# An antibody against NusG, one side chain at a time

NusG is a bacterial protein that regulates transcription termination and antitermination. The site studied here combined a loop carrying a phenylalanine and a serine, an adjoining helix, and a second loop presenting a proline and an arginine.

The target sequence: MYKSYKKRWYVLQAFSGFEGRIAQSIREHVKLKKMEKLFGEVMVPSEEVIEIKAGQRKKSEYKFFPGYVLIQMIMNESSWHLVRSIPRVLGFIGGTPDRPLPITDQEVNTIINKLKQVGDKPRPKTLFEPGETVRVNDGPFSDFNGIVEEVDYEKNRLKVSVSIFGRSTPVELDFSQVKKN

The starting antibody Fv: VH: DVQLQESGPSLVKPSQTLSLTCSVTGDSITRGHWSWIRKFPGNRLEYMGYVYQLGNTGYNPSLKSRISITRDTSKNQYYLDLNSVTTEDTATYYCANIASGYWGQGTLVTVSA VL: DIVLTQSPATLSVTPGNSVSLSCRASQSVLDWLHWYQQKSHESPRLLIKFASESVSGIPSRFSGSGSGTDFTLSINSVETEDFGMYFCQQLAGEPITFGGGTKLEIK

Backbone model:
């Protein structure tokens, strides 16, 4: 098992739809097992979106990385086992199953700063096609490139495969969050 | 809203491969986990497995040697192949997204000579 | 596999009365347990998630409780539309498993 003497950020693969629940379960188990010194932040890269339907405001959550959870931890045998014991955690991303690779502080700080800066912005009208390369220009993953996989013109949404952590990551975005290259 | 619809043959002979299609509308199968579940006579439910982003799969160990779940993102469909079926595979087959709670209507597949 | 044992197998009730359905797990599933209703010729309908969390569109007469190995689905003032099959599902272990079901029928 790789041993780290300082907290680093890692990416967990999680069963989709349970990311928030998994994050909360990790926090609870860390407290229950008294392992707080080995763990830092646990976060799901998402934003709260207010939708207007039939004249009513409804809150919803839009996840930038569905199926992933970011976790700050000191990696050792006991912290690794705690995380892997959480239901519906499918594993760590990167490296090998027994030697997960952390992500850089710069990558994490970019994600965190974008989450803090999320807000409404004017949405230009742009036609997109599957297979087209785009750049994310709003949200916590701004300046990442991706390939359009699907376009929903009725809802003005895109499914984009973004290259993050050395892997293609599917992300659902509004037309206003991307720019053609 | 999301809708799932199973399709395929209602009768399959023993030793053949059972092949089913799930057509999804209202969401894209390029994200999330998309599952197959079956209900046997007598109301016993069995989780069979899922296909996930980039085509990764997870299968119930009891079926791992016989099951294959694949997808076609251009058609927004995913598929079940269950090899070497016996009469014990007679069941109602559902496609489902278990995190959202959306299930198809189910399709009865009978395995008999 | 984690075995979920539901009891009773059949529960007869007069509309207007309240009932409780039991689901017991062979090992702890924490609170990773869902409840489903399935009426004849219909697909399963999610009633309760994570042992006790409500689901949008489900009547408030349905509630869940428990954690670990012992779980209860409660239906206050059963209505005629509630008759059918009820299943629990655990999502803590691999594979995902279901209980054998409880049939709720009119007395």

Numbering runs sequentially along each chain rather than following an antibody scheme. All structures and binding outcomes here came from computation, and none was measured. Each mutant was built on, and compared with, the baseline, meaning the best design up to that point.

## The heavy-chain CDR2 and its neighbours

Heavy-chain Tyr52→Val, in CDR2, was predicted to be beneficial. The tyrosine had rested against NusG's Gln13, whereas valine only grazed NusG's Ser16. The antibody shifted: heavy-chain His33 gave up its hydrogen bonds to Ser16 and met the target's Phe18, while heavy-chain Gly32 made a backbone hydrogen bond to Ser16. Removing the bulky ring may have let the loops settle better. This mutant became the baseline.

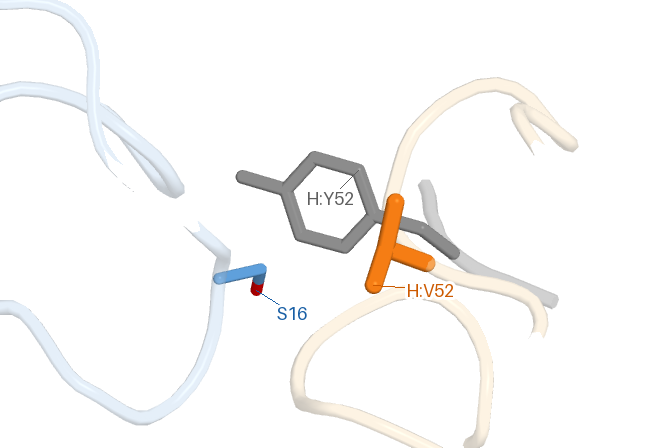
Heavy-chain Tyr52→Val near NusG's Ser16, with the old side chain in gray, the new one in orange and target residues in blue. In every panel, a dashed line is a polar contact in that particular model; the text follows the consensus of the predictions, so the two can differ.

Heavy-chain Tyr50→Arg with light-chain Ile96→Phe gave a far lower predicted affinity. Tyr50 had lain against NusG's Phe15, and Ile96 against its Arg88. The mutant could not be placed reliably, so its contacts were unknown. A new positive charge or a crowding ring could each have been responsible.

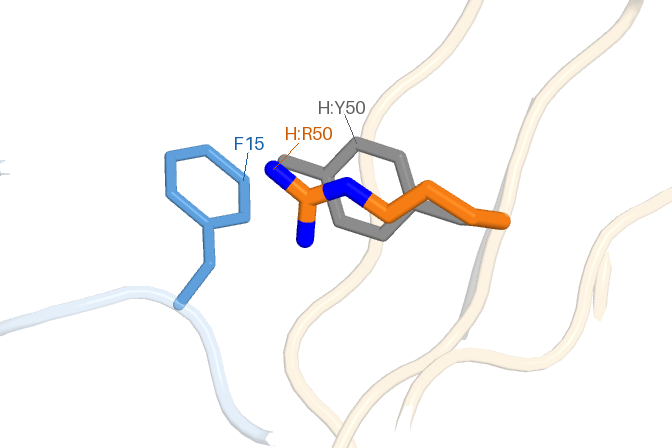
Heavy-chain Tyr50→Arg, laid onto the baseline's pose beside NusG's Phe15.

Heavy-chain Ala99→Ile plus light-chain Ala92→Trp, one in each CDR3, was inferior by the score. Both larger residues kept their partners on NusG, Phe18 and Pro87 respectively. However, the antibody moved, and heavy-chain Gly32 lost its bond to Ser16 as other contacts formed. One or both side chains may have been too bulky.

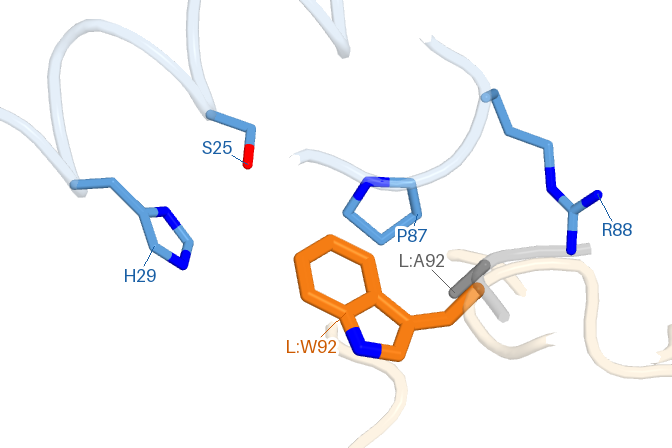
Light-chain Ala92→Trp with NusG's Ser25, His29, Pro87 and Arg88.

Heavy-chain Gln53→Asp was expected to be a weaker binder. Glutamine had leaned on NusG's Ser16 and hydrogen-bonded to its backbone, but aspartate only brushed Ser16 and Pro66. Being shorter and unable to donate a side-chain hydrogen bond, it probably suited this exposed backbone poorly.

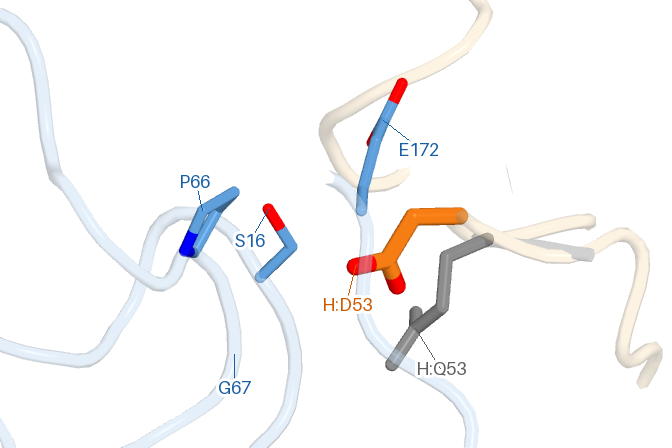
Heavy-chain Gln53→Asp with NusG's Ser16, Pro66, Gly67 and Glu172.

## The light chain at His29, Pro87 and Arg88 of NusG

Light-chain Leu30→Glu together with Ala92→Phe had a higher predicted affinity. In CDR1, leucine's nonpolar contacts with NusG's His29 and Pro87 gave way to a hydrogen bond from glutamate to His29. Phe92 still met Pro87, and aromatic faces generally pair well with proline rings. The pose also shifted, bringing new heavy-chain hydrogen bonds and easing a like-charge approach between light-chain Asp31 and the target's Glu28. Neither swap could be credited alone, and both entered the baseline.

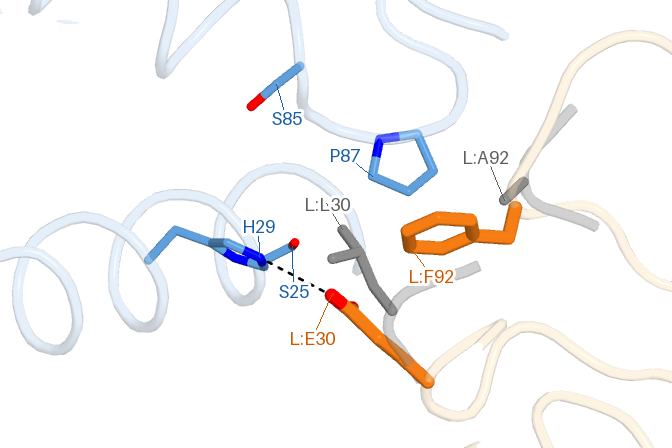
Light-chain Leu30→Glu and Ala92→Phe with NusG's Ser25, His29, Ser85 and Pro87.

Light-chain Glu94→Thr with Pro95→Leu was superior by the score. Glu94 had formed a salt bridge with NusG's Arg88; threonine hydrogen-bonded to that arginine through its backbone instead. Pro95 had no lasting target contact, and leucine just reached Arg88. Removing the proline may have freed CDR3 to fit around the arginine, though the swaps were not separated. Both were carried forward.

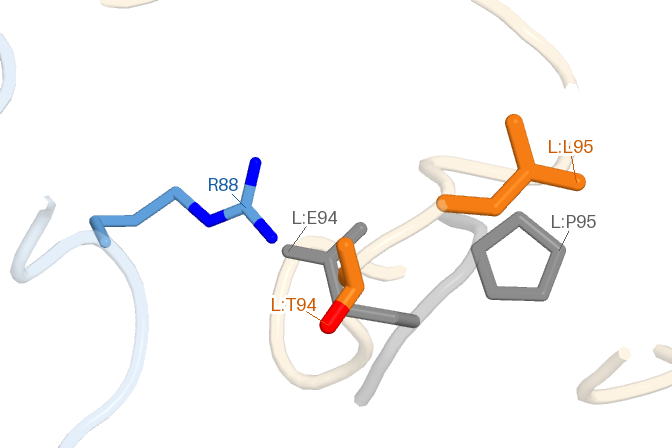
Light-chain Glu94→Thr and Pro95→Leu around NusG's Arg88.

## The heavy-chain rim

Heavy-chain Leu54→Asn was predicted to be neutral, so the baseline stood. Leucine had only skimmed NusG's Gln13, Tyr68 and Ile93, and asparagine skimmed Gln13 alone. Nearby, heavy-chain Asn56 lost its hydrogen bond to Gln13 at no evident cost.

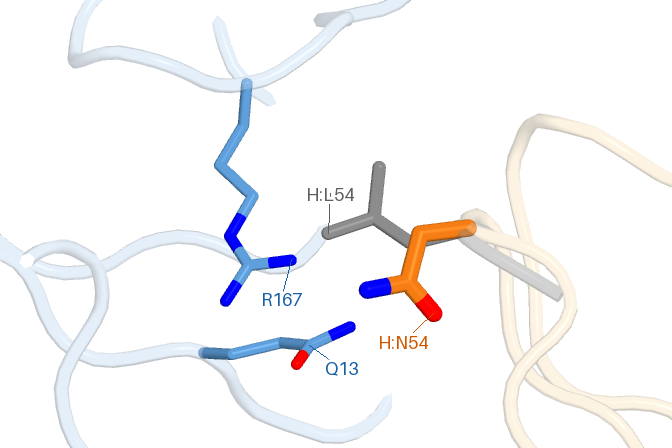
Heavy-chain Leu54→Asn with NusG's Gln13 and Arg167.

Heavy-chain Arg31→Tyr, in CDR1, left predicted affinity about the same and was not kept. Both side chains lay against NusG's Pro66, although the backbone hydrogen bond from position 31 to the target's Ser16 disappeared. The positive charge seemed unnecessary here.

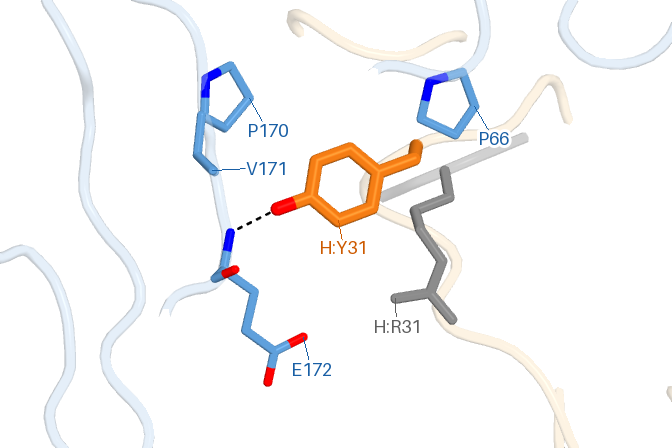
Heavy-chain Arg31→Tyr with NusG's Pro66, Pro170, Val171 and Glu172.

Heavy-chain Asn56→Leu was less likely to bind, by the model. Leucine could not reproduce asparagine's hydrogen bond to NusG's Gln13 and hardly touched it. Other heavy-chain contacts also went: those of Arg31 and His33 with the target's Ser16, and that of Val52 with its Leu90.

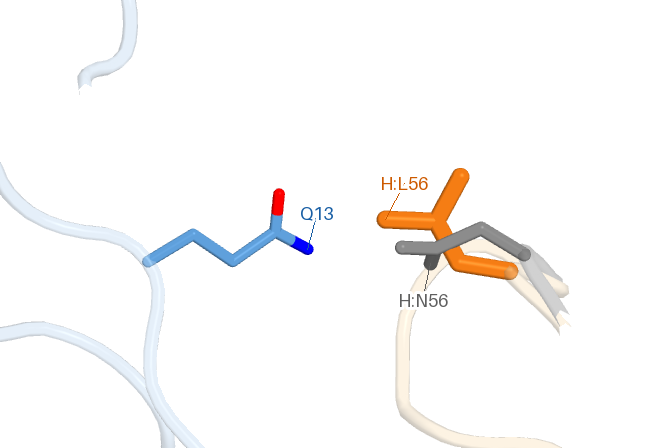
Heavy-chain Asn56→Leu beside NusG's Gln13.

Heavy-chain Asn56→Gly was level with the baseline by the score and was not adopted. Glycine made no persistent target contact, and heavy-chain Arg31 again lost its bond to NusG's Ser16. The Gln13 hydrogen bond therefore looked dispensable. Leucine's penalty more plausibly came from a branched, nonpolar group disturbing the neighbouring packing.

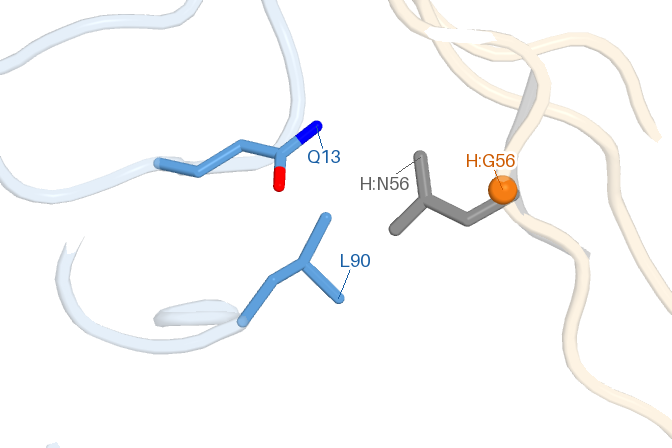
Heavy-chain Asn56→Gly with NusG's Gln13 and Leu90.

## Around NusG's Phe15 and Phe18

Light-chain Glu30→Gln with Trp32→Gln was predicted to be strongly deleterious. Glu30 had bonded to NusG's His29, while Trp32 had spanned its Phe18, Arg21, Pro87 and Arg88. No trustworthy pose emerged for the mutant. Losing the broad indole ring, well suited to aromatic and arginine neighbours, was the likelier cause, although that swap was not tested alone.

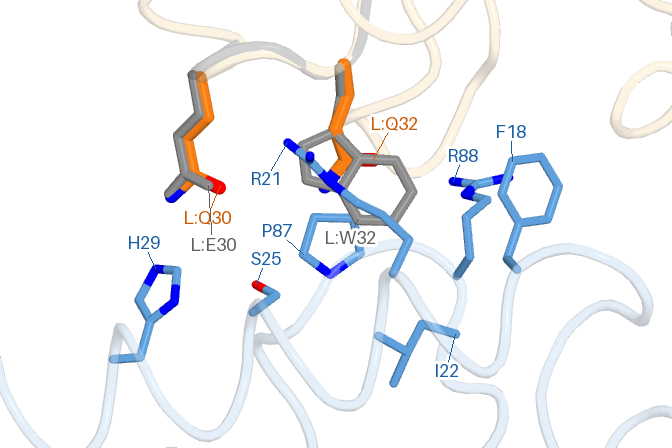
Light-chain Trp32→Gln and Glu30→Gln, laid onto the baseline's pose with NusG's Phe18, Arg21, His29, Pro87 and Arg88.

Heavy-chain Ala99→Val plus light-chain Gly93→Trp was expected to be a much weaker binder. Yet valine still sat against NusG's Gly17 and Phe18, and tryptophan kept the backbone hydrogen bond to its Arg88. The contacts did not explain the drop. Crowding at position 99, or strain from replacing a flexible glycine, remained possible.

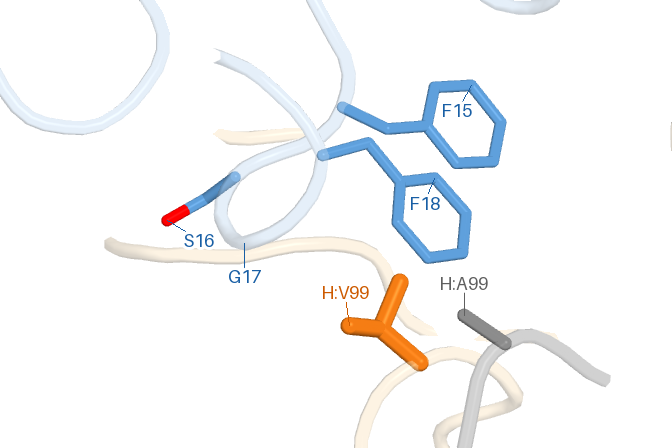
Heavy-chain Ala99→Val with NusG's Phe15, Ser16, Gly17 and Phe18.

Heavy-chain His33→Tyr with Tyr50→Asn had a lower predicted affinity. Tyr33 kept contact with NusG's Phe15 and reached its Phe18 and Arg88, but lacked histidine's hydrogen bond to the Ser16 backbone. Asn50 scarcely met Phe15, where tyrosine had covered both Phe15 and Leu90. The new contacts apparently did not make up for those lost.

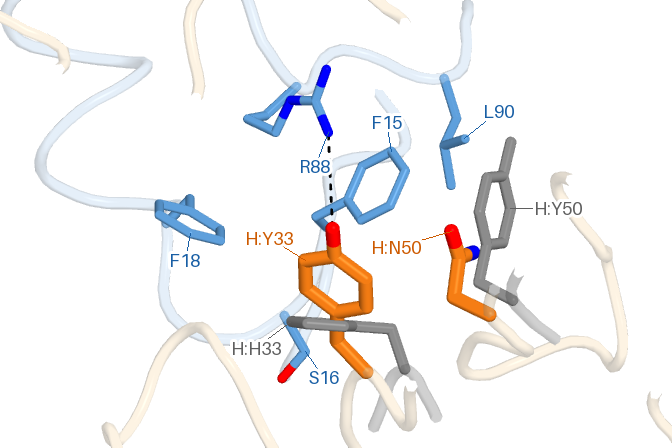
Heavy-chain His33→Tyr and Tyr50→Asn with NusG's Phe15, Ser16, Phe18, Arg88 and Leu90.

## NusG's arginines and its exposed backbone

Light-chain Asp31→Tyr with Thr94→Asn was predicted to be neutral, leaving the baseline in place. Position 31 traded a salt bridge with NusG's Arg21 for a hydrogen bond to its Glu28, perhaps an even exchange. Asn94 retained the backbone hydrogen bond to the target's Arg88.

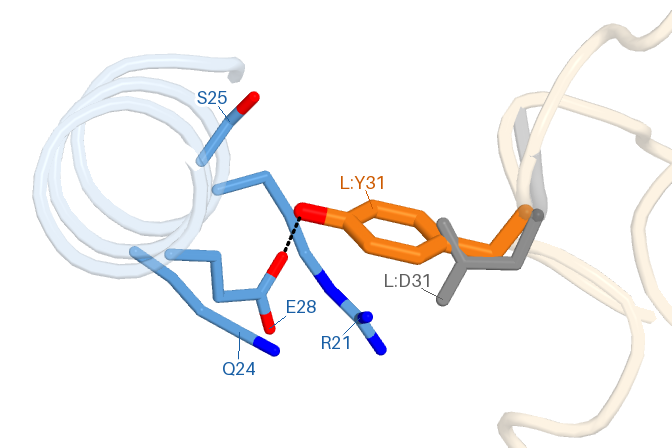
Light-chain Asp31→Tyr with NusG's Arg21, Gln24, Ser25 and Glu28.

Heavy-chain Leu54→Asn combined with light-chain Leu91→Ala was inferior by the score. Asn54 again only grazed NusG's Gln13. Ala91 preserved the backbone bond to the target's Arg88 but no longer reached its Phe18. Since Leu54→Asn alone had been neutral in the model, the lost hydrophobic contact at position 91 was the probable cause.

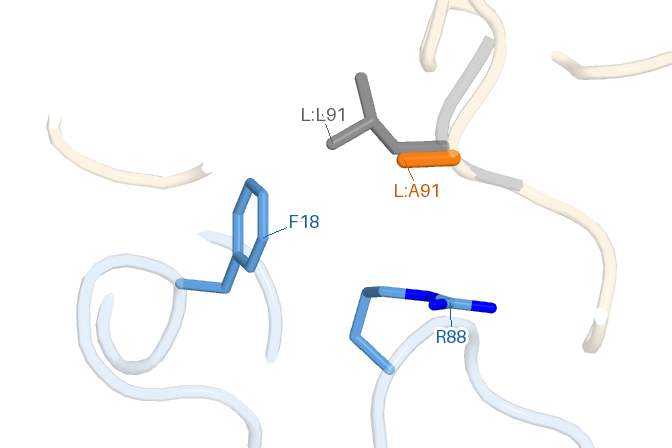
Light-chain Leu91→Ala with NusG's Phe18 and Arg88.

Light-chain Phe92→Leu with Thr94→Val was predicted to be deleterious. Contact with NusG's Pro87 and the backbone bond to its Arg88 both survived, though heavy-chain His33 stopped packing against the target's Ser16. These contacts offered little explanation; either the aromatic ring or threonine's hydroxyl may have mattered.

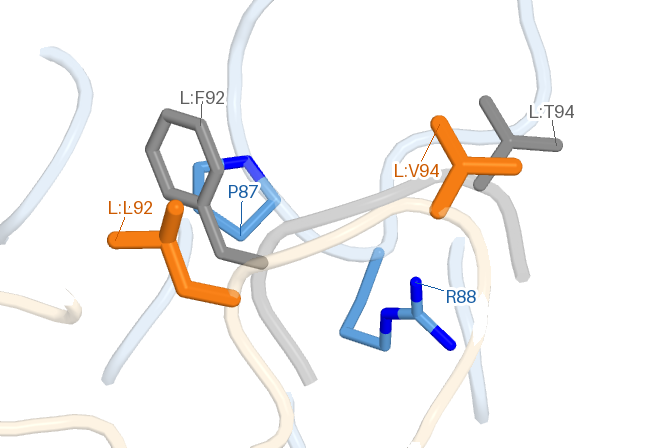
Light-chain Phe92→Leu and Thr94→Val with NusG's Pro87 and Arg88.

Heavy-chain His33→Thr with Gln53→His was about as likely to bind as the baseline, by the model, and was not retained. Threonine kept the contact with NusG's Phe15 and the hydrogen bond to its Ser16 backbone. Gln53 had bonded to the backbone of the target's Ala14 and Gly67, whereas histidine bonded to that of Pro66. Both replacements seemed able to do similar polar jobs.

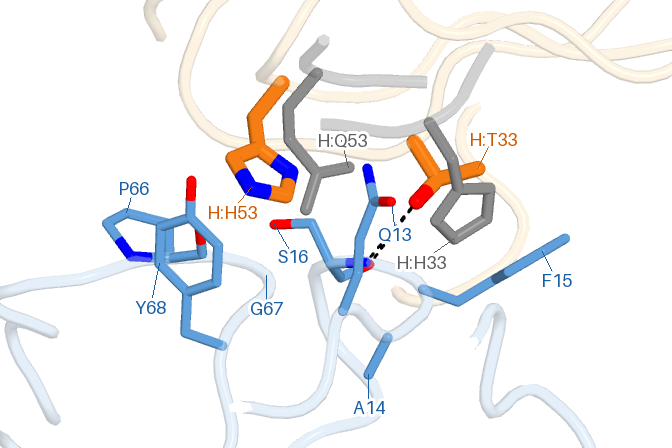
Heavy-chain Gln53→His and His33→Thr with NusG's Ala14, Phe15, Ser16, Pro66, Gly67 and Tyr68.

## The whole interface

The best design carried heavy-chain Tyr52→Val and light-chain Leu30→Glu, Ala92→Phe, Glu94→Thr and Pro95→Leu. Its predicted affinity was far higher than that of the starting antibody, and its interface was modelled with confidence.

The final sequence: VH: DVQLQESGPSLVKPSQTLSLTCSVTGDSITRGHWSWIRKFPGNRLEYMGYVVQLGNTGYNPSLKSRISITRDTSKNQYYLDLNSVTTEDTATYYCANIASGYWGQGTLVTVSA VL: DIVLTQSPATLSVTPGNSVSLSCRASQSVEDWLHWYQQKSHESPRLLIKFASESVSGIPSRFSGSGSGTDFTLSINSVETEDFGMYFCQQLFGTLITFGGGTKLEIK

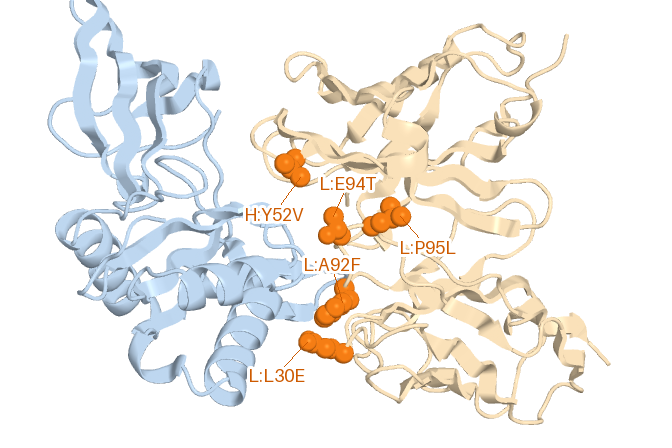
The whole final complex, with NusG in pale blue, the antibody in pale orange and the side chains that differ from the start as orange spheres.

The predictions favored aromatic and hydrophobic cover at the centre of the site: heavy-chain Tyr50 over NusG's Phe15 and Leu90, light-chain Trp32 and Leu91 against its Phe18, and light-chain Phe92 on its Pro87. They favored modest side chains nearby, namely heavy-chain Val52 and Ala99 and light-chain Gly93. Much of this evidence came from paired swaps, so individual roles remained inferences.

Among polar contacts, the predictions favored side chains at heavy-chain 33 and 53 that could donate hydrogen bonds to the target's backbone, and light-chain Glu30 facing NusG's His29. The target's Arg88 was held by the light-chain CDR3 backbone, with a small polar residue at 94 and leucine at 95, and needed no salt bridge. Its Arg21 was met by light-chain Phe50, Glu53 and Asp31, the last apparently replaceable. Heavy-chain 31 and 54 tolerated the swaps tried, and 56 tolerated glycine.

By the model, the things to avoid were aspartate at heavy-chain 53, leucine at heavy-chain 56, stripping away the central hydrophobic cover, and adding bulk at heavy-chain 99 or light-chain 93.